The binder covers a surface of the target where three kinds of structure meet: short strands from near either end of the chain, a loop carrying both positive and negative charges, and a greasy patch formed by helices. The target is a Cro/Cl family transcriptional regulator from Chloroflexota, possibly just one domain of it, and the binder is a nanobody of 126 residues. All structures and effects described here are computed, not measured.

Target sequence: MMAYWRVREIAEPERWSARKLAQASGLAYNTVWLIWTGKAKRADLETLEAIARVLKVTPGELIGSGEGATTVQEA

Starting nanobody: DVQLVESGGGLVQAGGSLRVSCAASGRTSSISDVGWFRQAPGKEREFVAAIILFADMTYYADSVKGRFTISRDSAKNTVYLQMNSLKPEDTAVYYCAASSEVLVDLLTSAEEYDYWGQGTQVTVSS

Co-folded model of the target and the binder:
């Protein structure tokens, strides 16, 4: 997997739900739900910035790198 | 709008190295991802490498992993593809492409990129 969403991973321990996060971010529920469940295949940067601001992280922290395409340790 | 211009292509012997560049101009702050694709004659365009700029996260096709490195110089609005250990099968026109969105699962899908350069020819002789 190349990239994956870390939004639920970050938000759920802080007692957020997808619905509460959407409300606080000013985003449509379905937009946040797809990101929360890891099913969103893309998102605009403004969406990531809005979520990141609410969660008090940087937009980059919302995305994790998967094993495979980015590793250089097993050359 | 965003304009992309590739440069640095050329003829190189097998085993050699080459660096191609993708210079972006215009509304470059709207660019989230940059990808490199290549197309050999008679073949479909294939994914080579990509970078998610704000995260500095890089991704490579299996065929180039360990040999190619994507990097960027934010001061110059330029993304580079360093190609080492080149093989004749790397011969292709190399295109850079940019997306205004973060393309999680779609990073390897050429049709999801909004802006394209004209391409630069890389030829690897045996």
């Amino acid at each position: 997997m190349m990239a994956y969403w870390r939004v639920r991973e970050i938000a759920e321990p802080e007692r957020w739900s997808a619905r509460k996060l959407a409300q606080a971010s000013g985003l449509a529920y379905n937009t946040v739900w797809l990101i929360w469940t890891g099913k969103a295949k893309r998102a605009d940067l403004e969406t990531l910035e809005a979520i990141a601001r609410v969660l008090k992280v940087t937009p980059g922290e919302l995305i994790g790198s998967g094993e495979g395409a980015t590793t250089v340790q097993e050359a | 709008d965003v304009q992309l211009v590739e440069s640095g292509g050329g003829l190189v012997q097998a085993g050699g190295s080459l660096r191609v560049s993708c210079a972006a101009s215009g509304r470059t702050s709207s660019i989230s991802d940059v990808g490199w694709f290549r197309q050999a004659p008679g073949k479909e365009r294939e994914f080579v490498a990509a970078i998610i700029l704000f995260a500095d996260m890089t991704y490579y096709a299996d065929s180039v992993k360990g040999r190619f490195t994507i990097s960027r110089d934010s001061a110059k609005n330029t993304v580079y593809l360093q190609m080492n250990s080149l093989k004749p099968e790397d011969t292709a026109v190399y295109y850079c492409a940019a997306s205004s969105e973060v393309l999680v699962d779609l990073l390897t899908s050429a049709e999801e990129y909004d802006y394209w350069g004209q391409g630069t020819q890389v030829t690897v002789s045996s």

Residues are numbered sequentially along each chain, not by an antibody scheme. At the outset, the binder's CDR2 rests Phe54 on the helical patch, and Met57 and Tyr59 on the strands and the start of the target chain. CDR3 runs along the target's loop, with backbone hydrogen bonds to Lys41 and Ala43 and salt bridges to Lys41 and Arg42. Every change is made in the binder, and each variant is compared with the working design, the best one so far.

After F54L, Y59T and V102D, the binder is predicted to hold the target far more loosely than the starting design does. No reliable pose emerges, so only the old contacts can guide us. Phe54 lies against the target's Leu45, Leu48, Pro59 and Gly60, Tyr59 against Met2 and Ala3, and Val102 against Leu48. Shrinking two aromatic side chains and putting a charge beside a leucine could each be costly, but their effects cannot be separated.

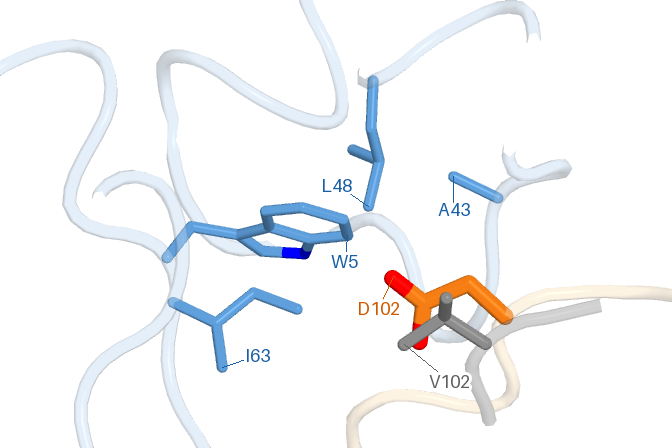
V102D, laid onto the earlier design's pose near the target's Trp5, Ala43, Leu48 and Ile63, with the old side chain gray, the new one orange and target residues blue. Throughout, dashed lines are the polar contacts of just the one model drawn; the text goes by what most predictions agree on, which may be fewer bonds.

V104I, in CDR3, is computed to be an affinity-enhancing change. Valine sits among the target's Ala3, Tyr4, Trp5 and Lys41. Isoleucine keeps the backbone hydrogen bond to Lys41 and reaches Ile63, although the Tyr4 contact and some packing by the binder's Val102 and Leu103 drop away. The extra carbon probably fills this hydrophobic recess more completely. This variant becomes the working design.

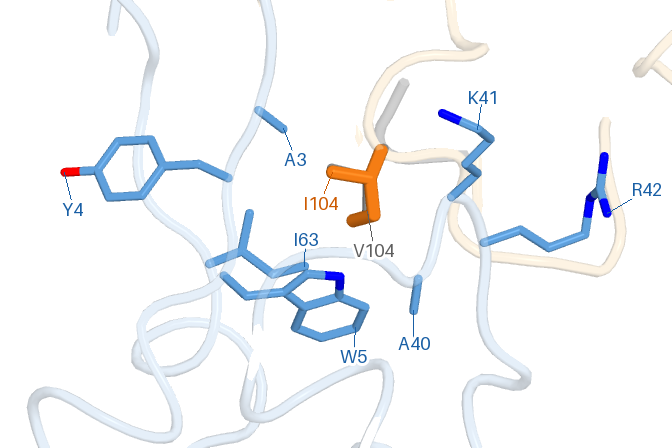
V104I among the target's Ala3, Tyr4, Trp5, Lys41 and Ile63.

Predicted affinity is reduced after L103I. Either side chain only brushes the target's Lys41 and Arg42. Nearby, the binder's Ser99 and Asp105 gain hydrogen bonds, while Leu106 loses its hold on Lys41. These mixed contacts do not explain the result, though branching next to the backbone may suit this stretch of CDR3 poorly.

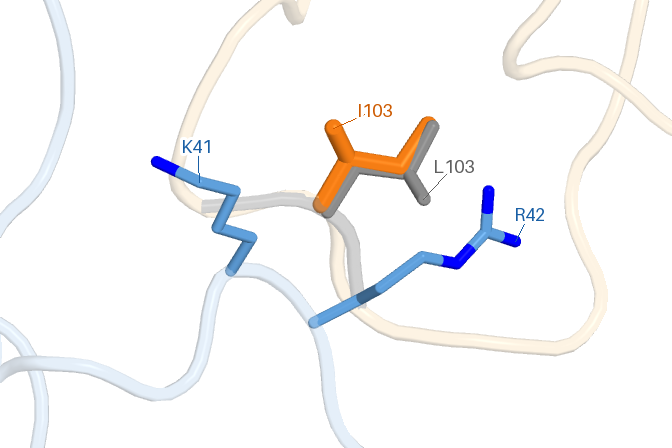
L103I beside the target's Lys41 and Arg42.

The D56N variant should bind about as well as the working design. This CDR2 aspartate has no lasting contact with the target, and asparagine merely grazes Val72 in the target's tail. The binder's Tyr59 and Asp105 lose contact with the target's Met1 and Met2, at no evident cost. The charge at position 56 seems to matter little, and the change is not kept.

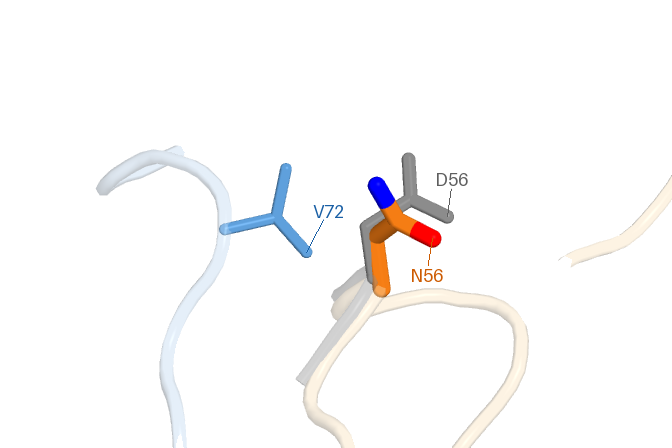
D56N near the target's Val72.

In silico, the affinity of the Y59T, V102I and L103N variant falls far below that of the working design. Ile102 adds contact with the target's Leu45 and Leu48, and Asn103 lies against Arg42, but Thr59 keeps only Met1, giving up Met2 and Ala3. The whole pose shifts, and the binder's Leu106 leaves Lys41. No single change can be blamed, but new local contacts clearly do not guarantee a better predicted complex.

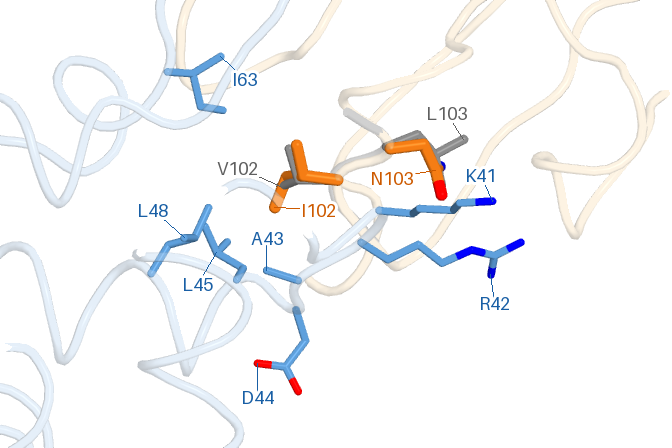
V102I and L103N beside the target's loop from Lys41 to Asp44 and its Leu45, Leu48 and Ile63.

Next comes S32R, in CDR1, which leaves modelled binding essentially unaffected. Serine hardly reaches the target's Leu45, whereas arginine lies along it and forms a salt bridge with Glu46. The binder's Val102 also gains contact with Leu45 and Leu48. An ion pair at the rim of an interface may only repay the cost of shedding water and fixing a flexible side chain. Ser32 stays.

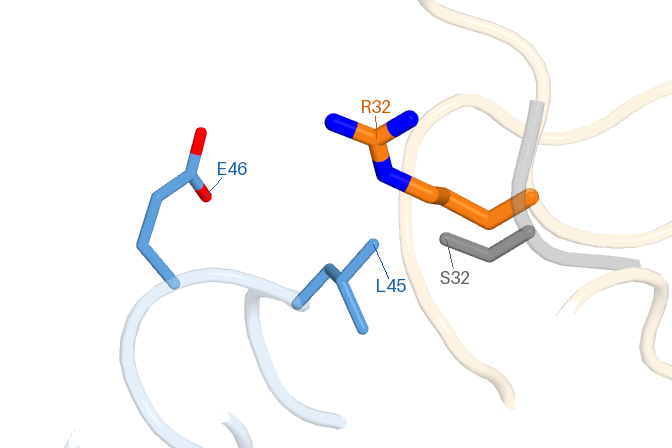
S32R with the target's Leu45 and Glu46.

With E101D, E112A and D114A together, the binder is expected to grip the target more tightly. The shorter Asp101 keeps the salt bridge to the target's Arg42 and the contact with Ala43, but no longer sits close to the like charge of Asp44. Ala112 trades a salt bridge with Arg42 for a backbone hydrogen bond to it, and the binder's Leu103 settles against the same arginine. Position 114 has no steady contact either way. Relief of repulsion is a plausible explanation, though the credit belongs to the set. All three changes enter the working design.

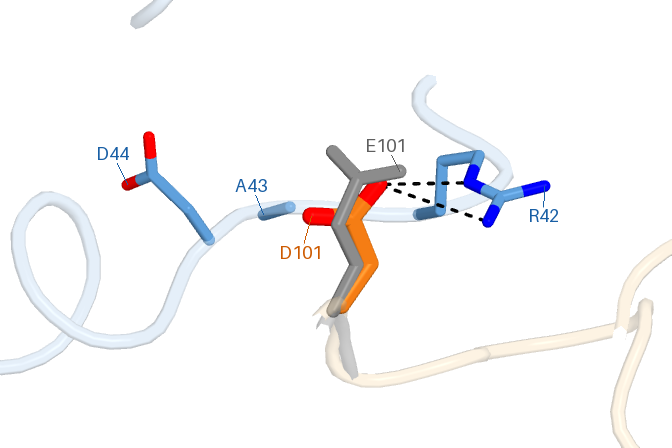
E101D next to the target's Arg42, Ala43 and Asp44.

Y59R is predicted to be an affinity-reducing change. The tyrosine ring lies across the target's Met2, Ala3 and Ser65, while arginine offers only a hydrogen bond to the backbone of Met1. A polar link to a probably mobile chain end seems a poor exchange for a broad, flat contact.

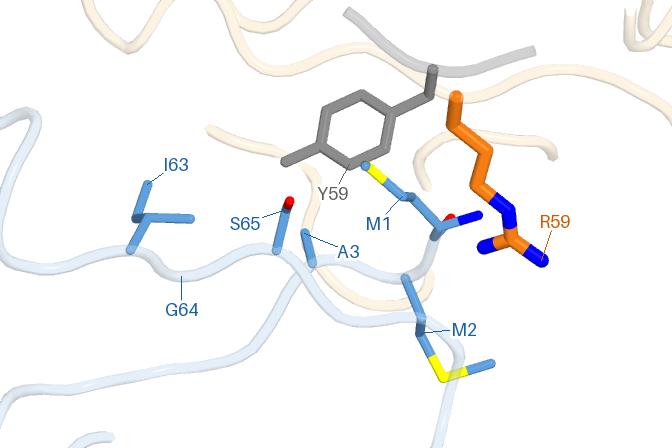
Y59R near the target's Met1, Met2, Ala3 and Ser65.

Computed affinity also drops after I104V, which restores the original residue. Valine retains the target's Ala3, Tyr4 and Trp5 and the backbone hydrogen bond to Lys41, but it no longer nestles against Lys41 or Ile63. Isoleucine has now come out ahead in two backgrounds, and in both it alone reaches Ile63.

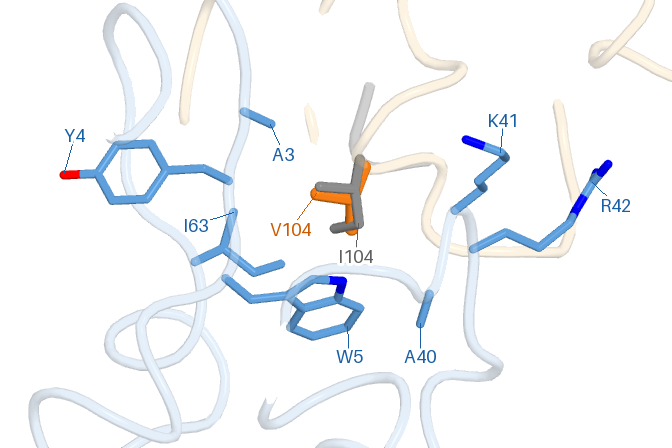
I104V among the target's Ala3, Tyr4, Trp5, Lys41 and Ile63.

The I52L, A55L and D101R variant should bind far less tightly than the working design. Arg101 forms a salt bridge with the target's Asp44, but places a positive charge beside Arg42, the former partner of this position, and the binder's Ala112 loses its hydrogen bond there. In CDR2, Leu52 loses a faint contact with Ala3, and Leu55 moves onto Pro59 and Gly60 as the binder's Phe54 loses Leu48 and Gly60. Both charge repulsion and crowding of Phe54 may contribute.

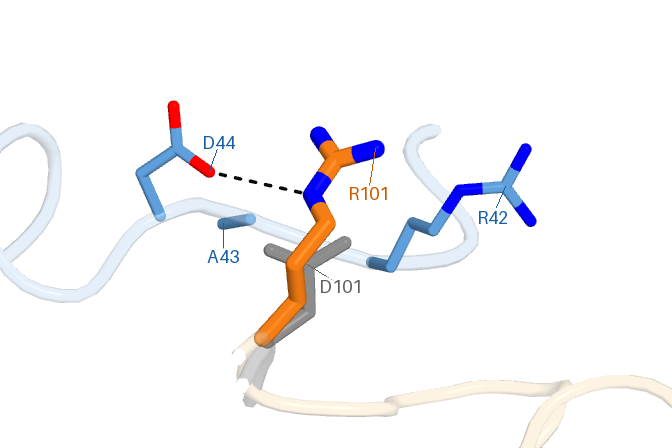
D101R with the target's Arg42, Ala43 and Asp44.

For I104L, D105W and A112V combined, modelled affinity declines sharply. The variant has no dependable pose, so its new contacts are unknown. Tryptophan cannot replace the salt bridge from Asp105 to the target's Lys41, leucine reshapes the side chain in the recess by Trp5, and valine adds bulk near Arg42. Any of these could unsettle CDR3.

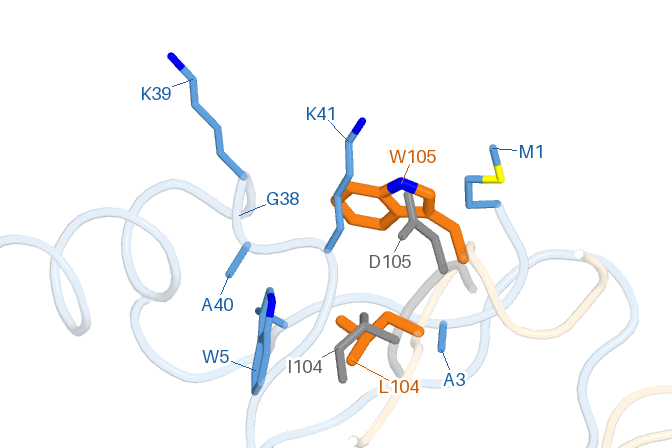
I104L and D105W near the target's Ala3, Trp5, Ala40 and Lys41.

Here L103I is examined again, now in the design carrying Asp101, Ala112 and Ala114, and predicted binding is greatly diminished. In this background leucine rests against the target's Arg42, while isoleucine only skims Lys41 and Arg42. The binder's Asp101 also loses contact with Ala43. The penalty may be larger than before because leucine now has a real contact to lose.

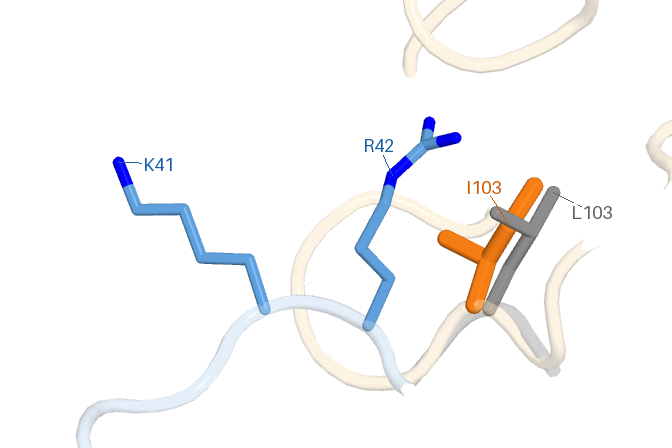
L103I alongside the target's Lys41 and Arg42.

After S32M, the binder is predicted to hold on more loosely than the working design. Methionine makes fuller contact with the target's Leu45, and a salt bridge appears between the binder's Lys65 and the target's Glu67, but Ala112 loses its hydrogen bond to Arg42. The contacts give no clear cause. Like arginine before it, methionine reaches Leu45 without bringing a benefit.

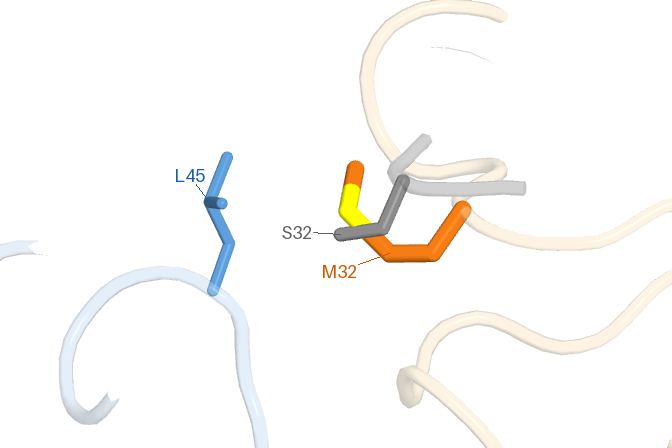
S32M beside the target's Leu45.

Together, D101S, I104L and A112T are computed to be strongly affinity-reducing. Ser101 hydrogen-bonds to the target's Asp44 but gives up the salt bridge with Arg42, and Thr112 loses the backbone hydrogen bond to that arginine. Leu104 misses Tyr4 and Ile63 and lacks the backbone hydrogen bond to Lys41, against which the binder's Asp105 no longer rests. CDR3 seems to loosen along its length, with no one change isolated as the cause.

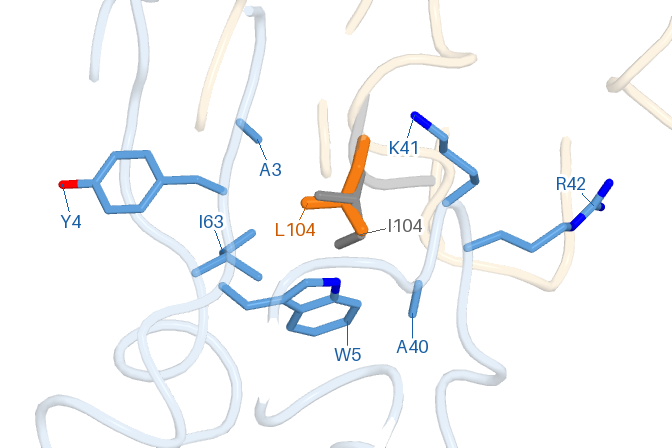
I104L among the target's Ala3, Tyr4, Trp5, Lys41 and Ile63.

Expected affinity after I104V, T108I and A112E is much reduced. Val104 falls short of the target's Tyr4 and Ile63, and Ile108 loses the light touch that threonine has on Met2. Glu112 restores a salt bridge with Arg42 in place of the backbone hydrogen bond, which evidently does not rescue the variant. Valine is unfavorable on its own, and the larger drop here suggests a further cost from the other changes.

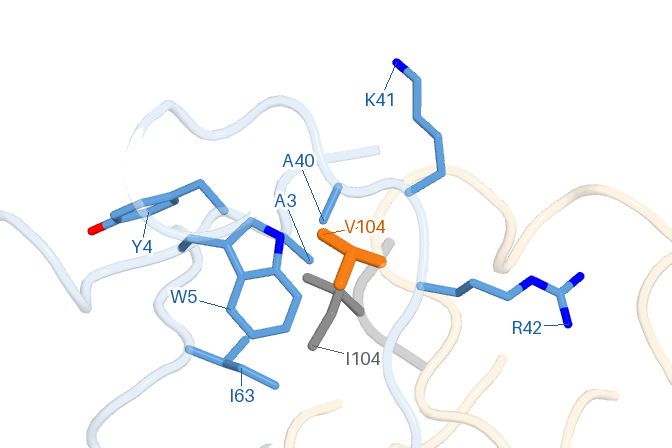
I104V near the target's Ala3, Trp5, Lys41 and Ile63.

The L106F variant should bind less tightly than the working design. Both side chains lie against the target's Lys41 and Arg42, so the contacts do not account for the loss. The rigid ring may simply fit those long side chains less comfortably than leucine does.

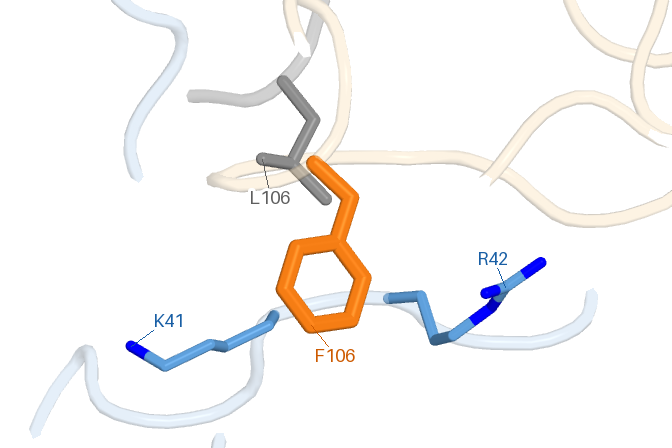
L106F against the target's Lys41 and Arg42.

In silico, affinity declines with Y59V. Valine still touches the target's Met2 but cannot span the distance to Ala3 and Ser65. Since both a long, charged residue and a small, nonpolar one fare worse than tyrosine, the breadth of the ring is probably what this position needs.

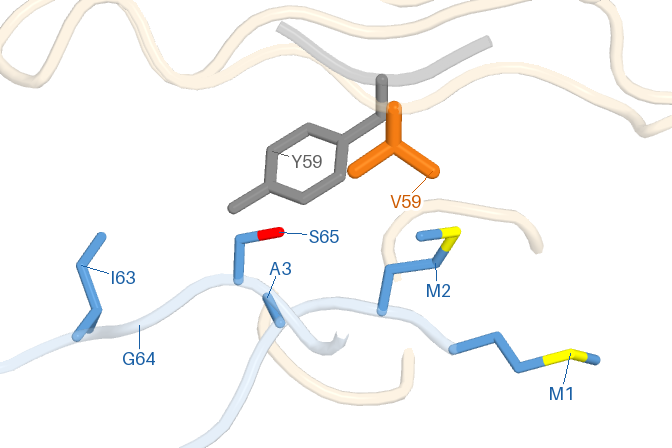
Y59V near the target's Met2, Ala3 and Ser65.

M57N, also in CDR2, diminishes modelled binding. Methionine stretches along the target's strand over Ile63, Gly64 and Ser65, whereas asparagine makes only glancing contact with Ile63 and Gly64. A short polar amide likely covers this surface poorly, and it finds no hydrogen bond in return.

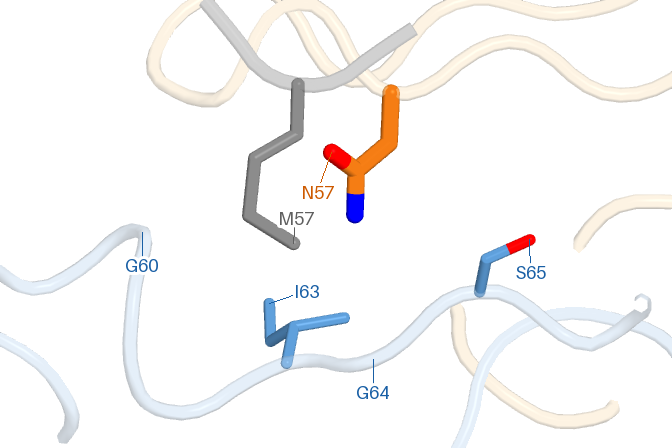
M57N beside the target's Ile63, Gly64 and Ser65.

After I52F, the binder is predicted to hold the target far more tightly than the working design does. Isoleucine scarcely reaches the target's Ala3, while phenylalanine presses against both Ala3 and Ile63, the residues that the binder's Ile104 also contacts. The neighbors adjust: Met57 moves from the target's Gly64 and Ser65 to Gly60, which Phe54 leaves, Val102 gains Leu45, and framework Phe47 meets Met2. The ring probably fills a gap, joining CDR2 and CDR3 into one hydrophobic surface. The change is kept.

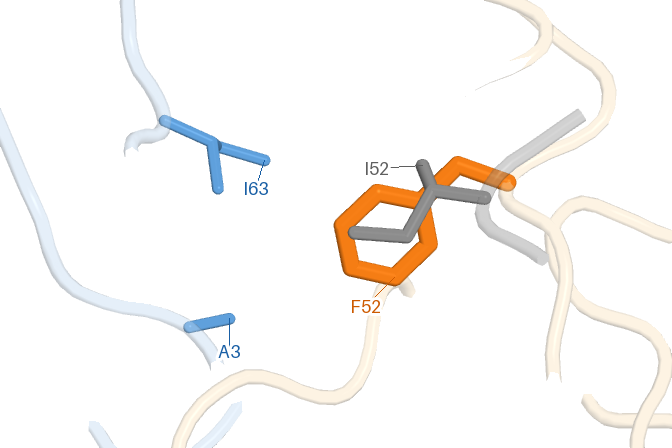
I52F with the target's Ala3 and Ile63.

This last variant is the best design overall. It carries I52F, E101D, V104I, E112A and D114A, its modelled interface is confident, and its predicted binding is far stronger than that of the starting nanobody.

Final sequence: DVQLVESGGGLVQAGGSLRVSCAASGRTSSISDVGWFRQAPGKEREFVAAIFLFADMTYYADSVKGRFTISRDSAKNTVYLQMNSLKPEDTAVYYCAASSDVLIDLLTSAEAYAYWGQGTQVTVSS

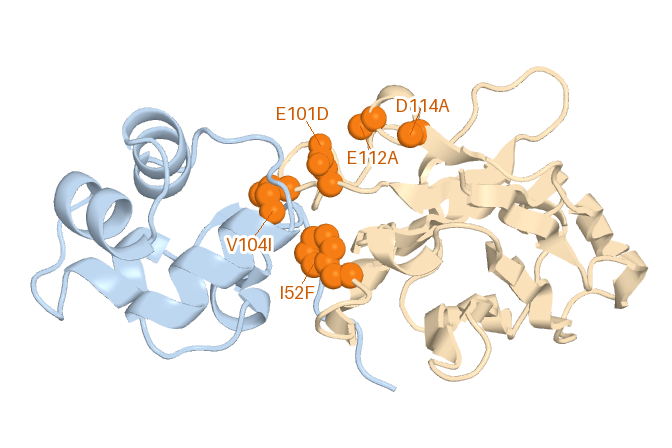
The final complex, with the target pale blue, the binder pale orange and the side chains that differ from the start as orange spheres.

The predictions favor, above all, a well-filled hydrophobic center over the target's Ala3, Trp5 and Ile63, supplied by an aromatic ring at binder position 52 and isoleucine at 104. Around it, they favor tyrosine at 59 and a long nonpolar side chain at 57. The binder's Phe54 and Val102 cover the helical patch at Leu45 and Leu48, though neither was changed alone.

Along the target's loop, the favored designs keep their backbone hydrogen bonds to Lys41 and Ala43, leucines at binder positions 103 and 106, and aspartates at 105 and 101 paired with Lys41 and Arg42. The short acid at 101 stays clear of the target's Asp44, and its benefit is seen only together with alanines at 112 and 114.

The changes to avoid, by these predictions, are valine at 104, isoleucine at 103, phenylalanine at 106, asparagine at 57 and loss of the ring at 59. Removing the acids at 101 or 105 also looks risky, although that evidence comes only from combined changes. The substitutions tried at rim positions 32 and 56 bring no predicted gain, even when they add a salt bridge.